# Mutating a nanobody against a HIT domain-containing protein

Target, a HIT domain-containing protein: MSKPGATAEANRQDPKDTIFAKIVAGQIPCKKVYEDDLCLVFDDIAPCAPVHCLIIPKKPIGGVSDLDGEEHKKILGHMMVTIPKVAEIKGIDGYRLVINEGVHGCQSVRWLHIHIIGGKQLSWPPGCNV

Starting nanobody, numbered sequentially rather than by an antibody scheme: QVKLEESGGGSVQTGGSLRLTCAASGRTDSINNMGWFRQAPGKEREFVSGITRRGTPFGYADSVKGRFTISRDNAKNTVDLQMNSLKPEDTAIYYCAAATAGKYPYEPEGYDYWGQGTQVTVSS

The predicted pose of the binder on its target:
């Protein structure tokens, strides 16, 4: 089942025009979990688990397919090492990370985000209904 | 079931240092995040800094970044706030807070237990 809003048009949107651009700019509020110079972490408004938050870069990156060069390597590496700190803040032991890419991956906002999902025993197989 | 008691407040001149200590007692095994908030006269209580159960600091308010350091000793059930290079703007009642869950870690509503507060006064 495809996600509402995960359209080809949504996935062509300039990252700077997305709702996540507005959240990073402080124009729209979020329930912040963690923030530093490179990334922002906040609760998903439609959680699928007891803990469901998103980690996003502060620079506009549309998705995994747009990653390129040393600057993006530094940002993504930083985001990955930040995730254990987020897990400590949320008090969870074990979690699943999900990145949706493009229409078939159910990406509805064209600003790179990693879902951090946990707070309960998660089901097998890993998160894909195929 | 958790009691928090702050100590170490007082008066100091601009540029001085103070170390605040928060001692937790009771059901301390239920505590996750702990933090410091402050409330200046006529203002709302604001987040200063937080620390996870494992002792990882998170979030320093921009106004204190680089000057304040939070630390935690789970063996003693204490959380400290080392405050250096104090400014008159740091004058406030400082409150220790503890949370049993990890939601809203930067907001007072995320914390279940509070100390009585300790006054810090920084004179010009």
């Amino acid at each position: 089942m495809s996600k509402p809003g995960a359209t080809a048009e949504a996935n062509r949107q300039d990252p700077k025009d997305t709702i996540f651009a507005k959240i990073v700019a402080g124009q729209i509020p979020c329930k912040k979990v963690y923030e530093d110079d490179l990334c922002l972490v906040f609760d998903d408004i439609a959680p699928c688990a007891p803990v469901h938050c998103l980690i996003i870069p502060k620079k506009p990156i549309g998705g995994v397919s747009d990653l390129d060069g040393e600057e993006h390597k530094k940002i993504l590496g930083h985001m990955m090492v930040t995730i254990p700190k987020v897990a400590e803040i949320k008090g969870i032991d074990g979690y699943r990370l999900v990145i949706n890419e493009g229409v078939h991956g159910c990406q509805s906002v064209r600003w790179l985000h990693i879902h951090i999902i946990g707070g309960k025993q998660l089901s097998w197989p890993p998160g894909c209904n195929v | 079931q958790v009691k928090l008691e702050e100590s170490g407040g007082g008066s100091v001149q601009t540029g001085g240092s103070l170390r605040l200590t928060c001692a937790a007692s009771g059901r301390t095994d239920s505590i996750n995040n702990m933090g410091w908030f402050r409330q200046a006269p006529g203002k709302e209580r604001e987040f200063v800094s937080g620390i996870t159960r494992r002792g990882t600091p998170f979030g320093y308010a921009d106004s204190v970044k680089g000057r304040f350091t939070i630390s935690r000793d789970n063996a003693k059930n204490t959380v400290d706030l080392q405050m250096n290079s104090l400014k008159p703007e740091d004058t406030a009642i400082y409150y220790c807070a503890a949370a049993t869950a990890g939601k809203y870690p930067y907001e007072p509503e995320g914390y279940d237990y509070w100390g009585q507060g300790t006054q810090v006064t920084v004179s010009s």

All structures and binding effects described here were predicted by a model, and none was measured.

## Round 1: N32S, F58Y, P105Y

In the starting nanobody, N32 in CDR1 hydrogen-bonded to the backbone of target I89, F58 in CDR2 lay against I89, and P105 in CDR3 rested on target V33 and I89. With N32S, F58Y and P105Y, predicted binding was much weaker. The variant could not be placed reliably, and the loss could not be traced to one mutation.

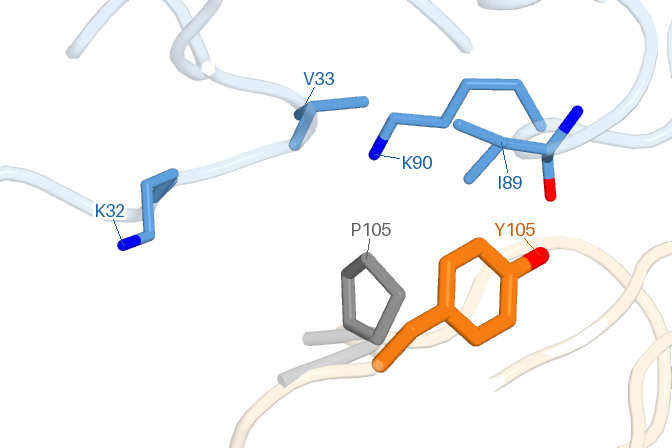
P105Y overlaid on the parent's pose near target V33 and I89, with the old side chain gray, the new one orange and target residues blue. Here and below, any dashes link polar atoms that lie close in one sampled model; some don't hold up in repeat predictions, and the text doesn't count them.

## Round 2: N32D

N32D alone replaced the amide that bonded to the backbone of target I89 with a carboxylate. The design ranked far lower, and its binding mode was uncertain. Aspartate's side chain cannot donate a hydrogen bond, and its charge may have been unwelcome near target E88 and the carbonyls at the end of that helix.

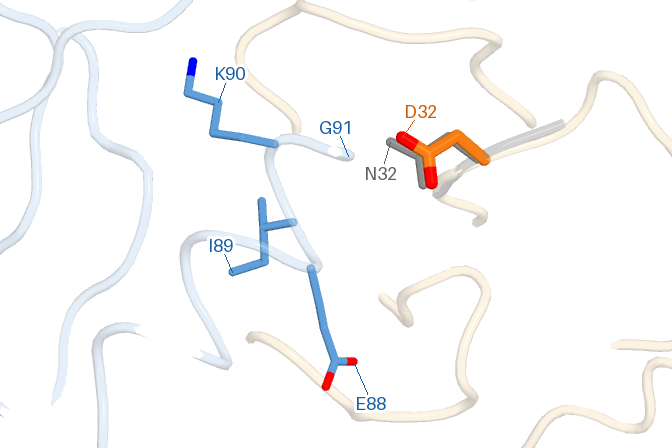
N32D superimposed on the parent's pose beside target E88, I89, K90 and G91.

## Round 3: T52S

T52 in CDR2 hydrogen-bonded to target E88 and nestled against E88 and I89. T52S, which kept the hydroxyl and removed the methyl group, was expected to hurt. No dependable structure emerged, but in this parent the methyl may have been needed to cover target I89.

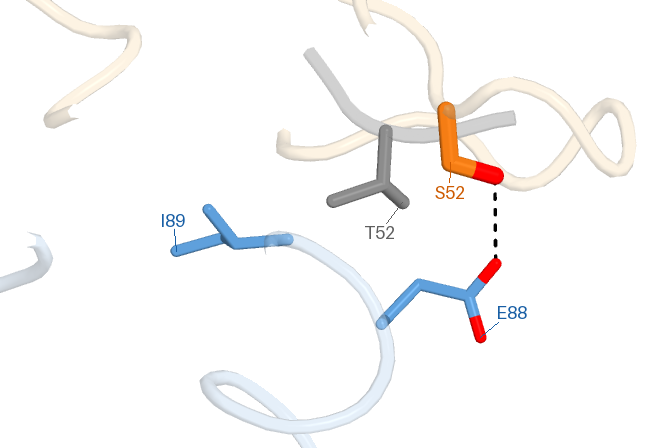
T52S with target E88 and I89.

## Round 4: Y106K

Y106K put a flexible, positive side chain in place of a CDR3 ring that lay across target K32, V33 and Y34. Predicted affinity fell. The new contacts were unresolved, although losing a flat surface and adding a like charge near target K32 were plausible causes.

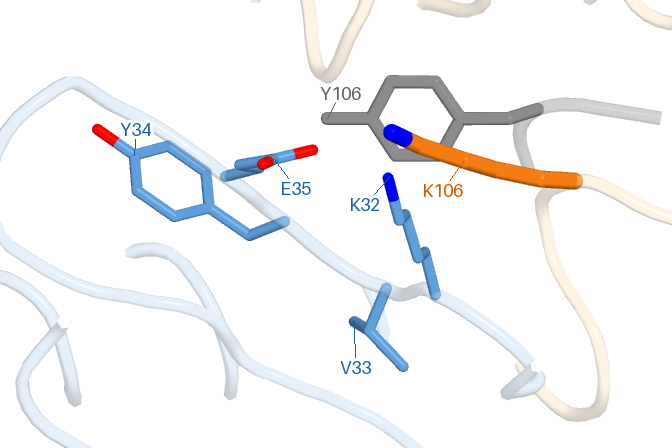
Y106K beside target K32, V33, Y34 and E35.

## Round 5: N32P, K103S

N32P removed the amide bonded to target I89, while K103S shortened a CDR3 lysine that only grazed target K90. The pair was predicted to be highly damaging. Proline might have distorted CDR1, but the modelled complex was too uncertain to tell.

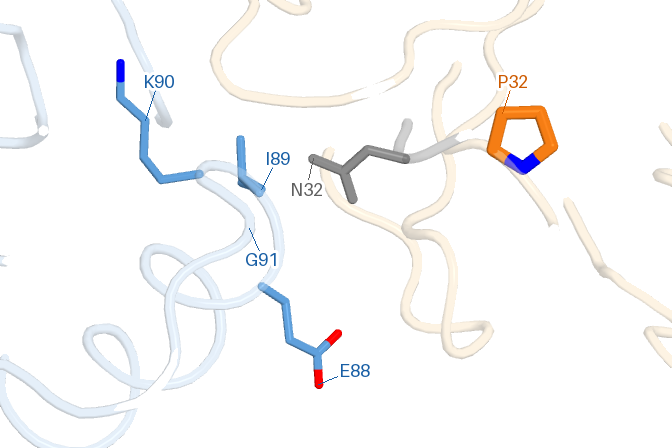
N32P near target E88, I89, K90 and G91.

## Round 6: T52N, G102W, P105G

T52N altered a hydrogen-bond partner of target E88, G102W enlarged a CDR3 glycine that brushed target I89 and K90, and P105G removed the ring resting on target V33 and I89. This variant ranked far below the parent and had no trustworthy placement. Crowding by tryptophan or a looser CDR3 could have contributed.

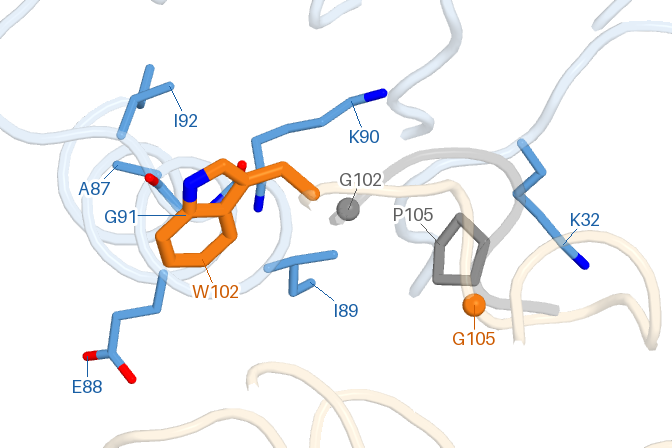
G102W and P105G overlaid on the parent's pose, with target K32 and A87 through I92.

## Round 7: N33P, Y106V

N33 in CDR1 hydrogen-bonded to the backbone of target I89, and binder Y106 covered target K32 through Y34. After N33P and Y106V, predicted affinity fell sharply. The geometry remained unclear, but proline lacks a hydrogen-bond donor and valine has little reach, so either patch may have suffered.

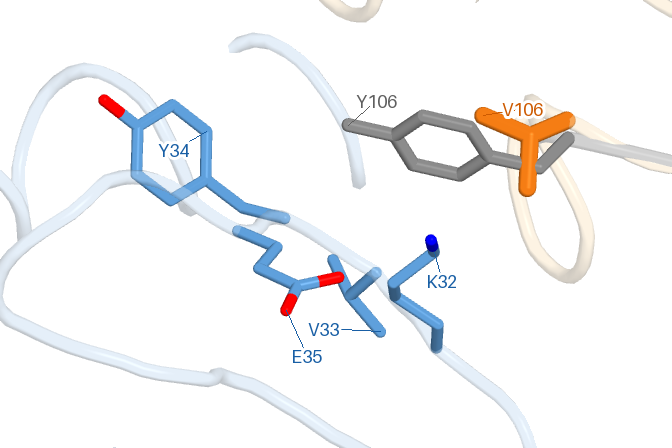
Y106V superimposed on the parent's pose along target K32 through E35.

## Round 8: Y106R, E107P

Y106R replaced the ring over target K32 through Y34, and E107P removed the neighboring salt bridge to target K31. Together they were expected to hurt greatly. No convincing complex was obtained; a more positive CDR3 probably suited the target's lysines poorly.

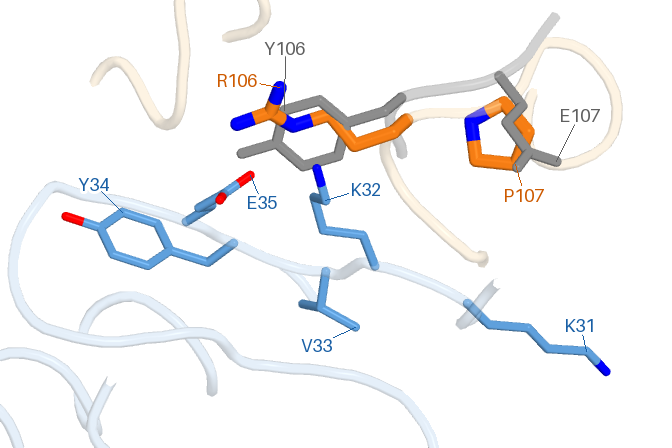
Y106R and E107P with target K31 through E35.

## Round 9: R54K

R54 in CDR2 leaned against target E88, and R54K kept its positive charge on a slimmer side chain. The design ranked higher and became the parent. The lysine still lay against E88, and binder N33 now also pressed against target I89. The smaller group may have let the loops settle more closely, although the contacts offered no clear explanation.

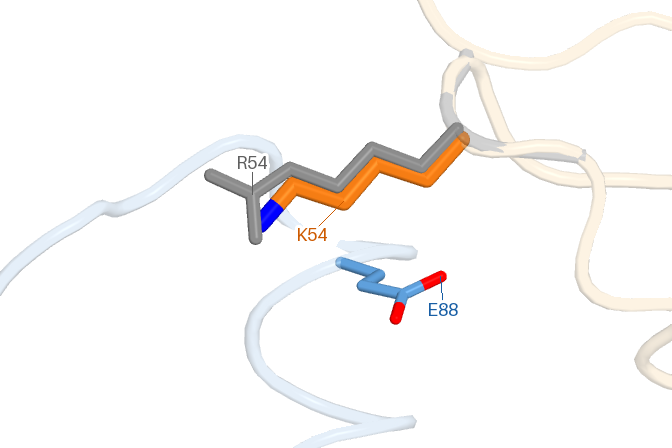
R54K next to target E88.

## Round 10: N32Y, Y106F

In the new parent, N32 still bonded to target I89, while Y106 covered target K32 through Y34 and hydrogen-bonded to the backbone of E35. N32Y with Y106F made predicted binding much weaker. With no reliable structure, the added bulk in CDR1 could not be separated from the missing hydroxyl in CDR3.

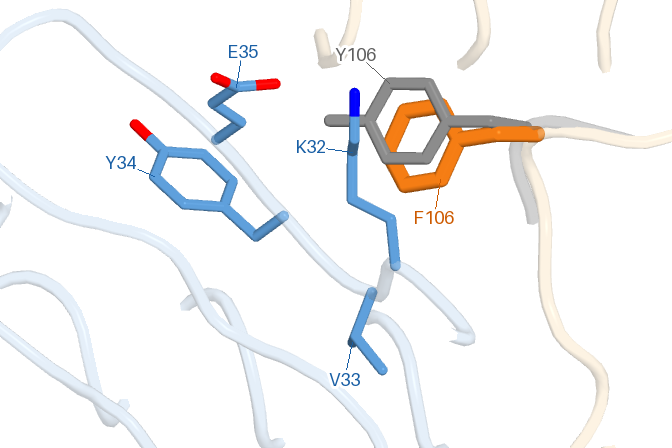
Y106F overlaid on the parent's pose beside target K32 through E35.

## Round 11: D29F, I31T, T56V

D29F and I31T changed CDR1 residues with no lasting target contact. T56V removed the hydroxyl from a CDR2 residue that hydrogen-bonded to target E88 and touched K85. The combination was predicted to be severely damaging, and its orientation on the target was uncertain. A reshaped CDR1 was one possible cause, but no mutation was isolated.

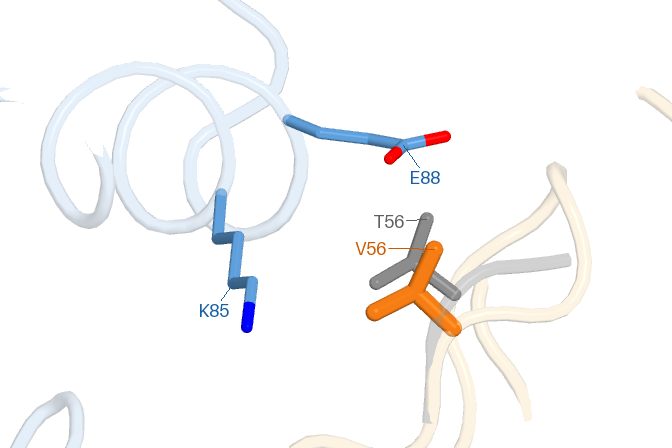
T56V with target K85 and E88.

## Round 12: N33R, Y106K

N33R lengthened a residue that touched target I89 and bonded to its backbone, and Y106K replaced the tyrosine spanning target K32 through E35. The variant ranked far lower. Arginine kept the backbone bond but lost the close fit against I89, and lysine reached only target K32. Binder A101 through K103 rearranged their contacts around target K90 and G91, apparently without making up for the lost packing.

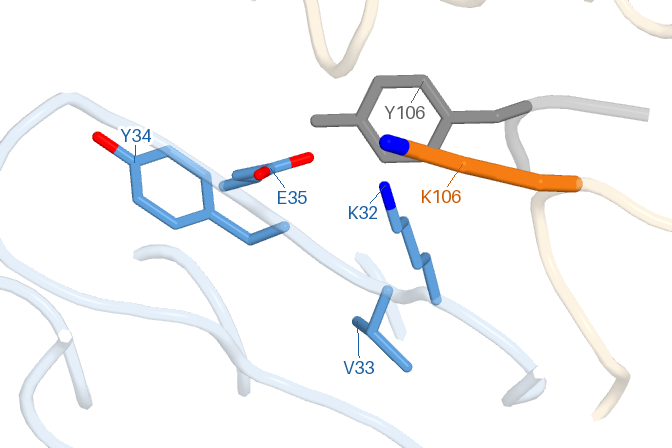
Y106K alongside target K32, V33, Y34 and E35.

## Round 13: N33D, P105G

N33D placed a charge on a hydrogen-bond partner of the target I89 backbone, while P105G removed the ring between target V33 and I89. Predicted affinity fell steeply. Aspartate still touched I89 but no longer bonded to it, and glycine merely skimmed target K32. Binder G102 also lost a backbone hydrogen bond to target K90. Although binder Y104 gained contacts with target V33, D43 and K90, these seemed a poor substitute.

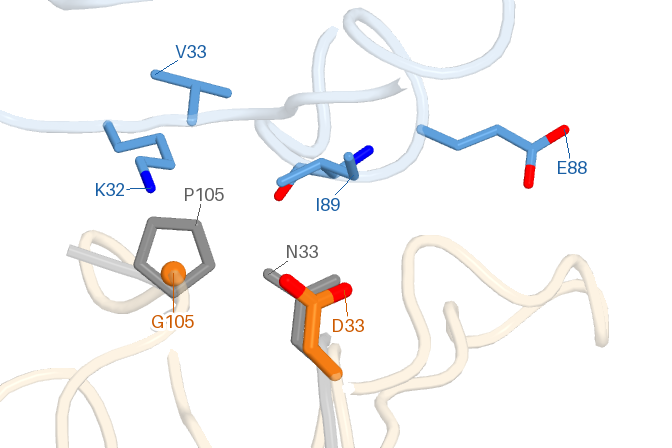
N33D and P105G with target K32, V33, E88 and I89.

## Round 14: N32W, N33S, Y104E

N32W and N33S replaced the asparagines bonded to the backbone of target I89, and Y104E replaced a CDR3 tyrosine that touched and hydrogen-bonded to target K31. The set was expected to hurt considerably. Its contacts could not be established, but the result matched earlier losses when either asparagine was changed.

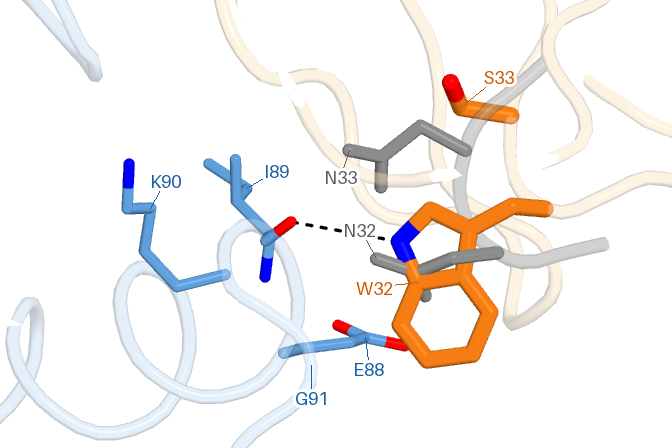
N32W and N33S near target E88 through G91.

## Round 15: P57V, Y106W

P57V changed a CDR2 proline with no persistent target contact, and Y106W enlarged the ring that covered target K32 through Y34 and bonded to the E35 backbone. Predicted binding was much stronger, and both mutations joined R54K in the parent.

Tryptophan lay over target K32, V33 and E35 and hydrogen-bonded to the backbone of V33. Binder V57 only brushed target Y34, but its neighbor F58 now rested against Y34 and paired backbone to backbone with target E35. Binder N32 shifted its bond to the backbone of target E88, while binder N33 lost its packing against target I89 and binder G102 its bond to target K90.

The broad indole probably suited the target strand, and removing proline may have freed CDR2 to pair with it. Neither mutation was tested alone.

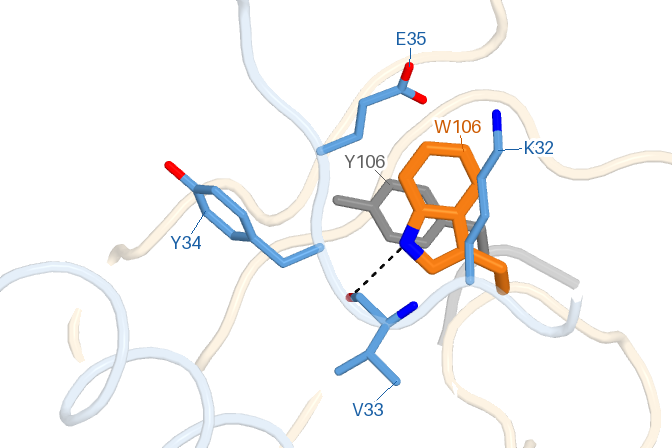
Y106W beside target K32, V33, Y34 and E35.

## Round 16: T52S, T56V, A101T

Binder T52 and T56 both hydrogen-bonded to target E88, with T52 also lying against E88 and I89, and T56 against K85. A101 in CDR3 had no stable contact. With T52S, T56V and A101T, the design ranked higher, and all three were kept.

Serine retained the bond to target E88 but no longer reached I89, whereas valine spread across target K85, E88 and I89. Binder T101 still made no stable contact. The backbone of binder K54 gained a hydrogen bond to target E88, while binder N32 lost its bond to that residue and F58 lost contact with target Y34.

T52S had ranked lower alone, and T56V had belonged to a much lower-ranked set. Valine may have supplied the cover for target I89 that serine gave up, although the parent had also changed in the meantime.

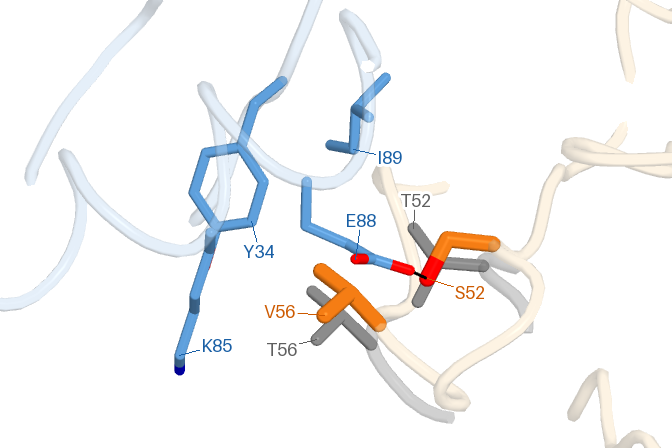
T56V and T52S with target Y34, K85, E88 and I89.

## The final design and the target's preferences

The best design came from round 16 and ranked far above the start, carrying T52S, R54K, T56V, P57V, A101T and Y106W.

Final sequence: QVKLEESGGGSVQTGGSLRLTCAASGRTDSINNMGWFRQAPGKEREFVSGISRKGVVFGYADSVKGRFTISRDNAKNTVDLQMNSLKPEDTAIYYCAAATTGKYPWEPEGYDYWGQGTQVTVSS

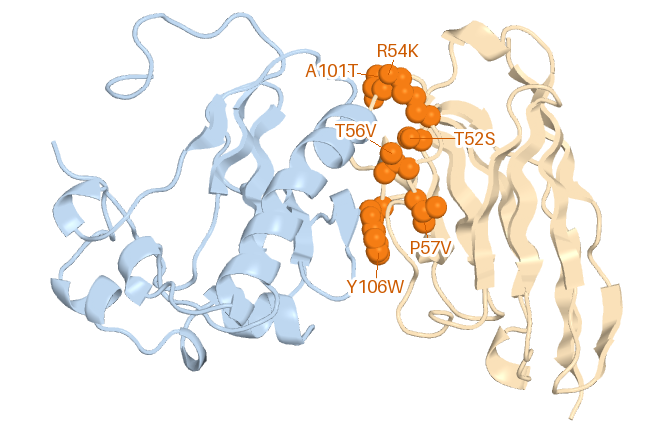
The whole final complex, with the target pale blue, the binder pale orange and side chains that differ from the start as orange spheres.

The predictions favored a binder that held both the target helix around E88 and I89 and the strand from V33 to E35. At the helix, this meant a neutral amide at binder position 33 for the I89 backbone, a small hydroxyl-bearing residue at 52 for E88, and lysine rather than arginine at 54. Binder V56, F58 and P105 gave target I89 nonpolar cover, and serine at 52 was favored only in a design that also had V56.

Along the strand, the favored design had a large aromatic hydrogen-bond donor at binder position 106, introduced together with valine at 57, and backbone pairing between binder F58 and target E35. Binder E107 stayed against target K31, though no longer in a salt bridge. Framework D62 and K65 sat near like charges on target E35 and K58, respectively, and were never varied.

The predictions argued against a positive charge at binder position 106 and against replacing binder N32, even though its final contacts did not explain that sensitivity. Variants that changed binder N33, P105 or E107 also ranked far lower, but those mutations were only tested in combination with others.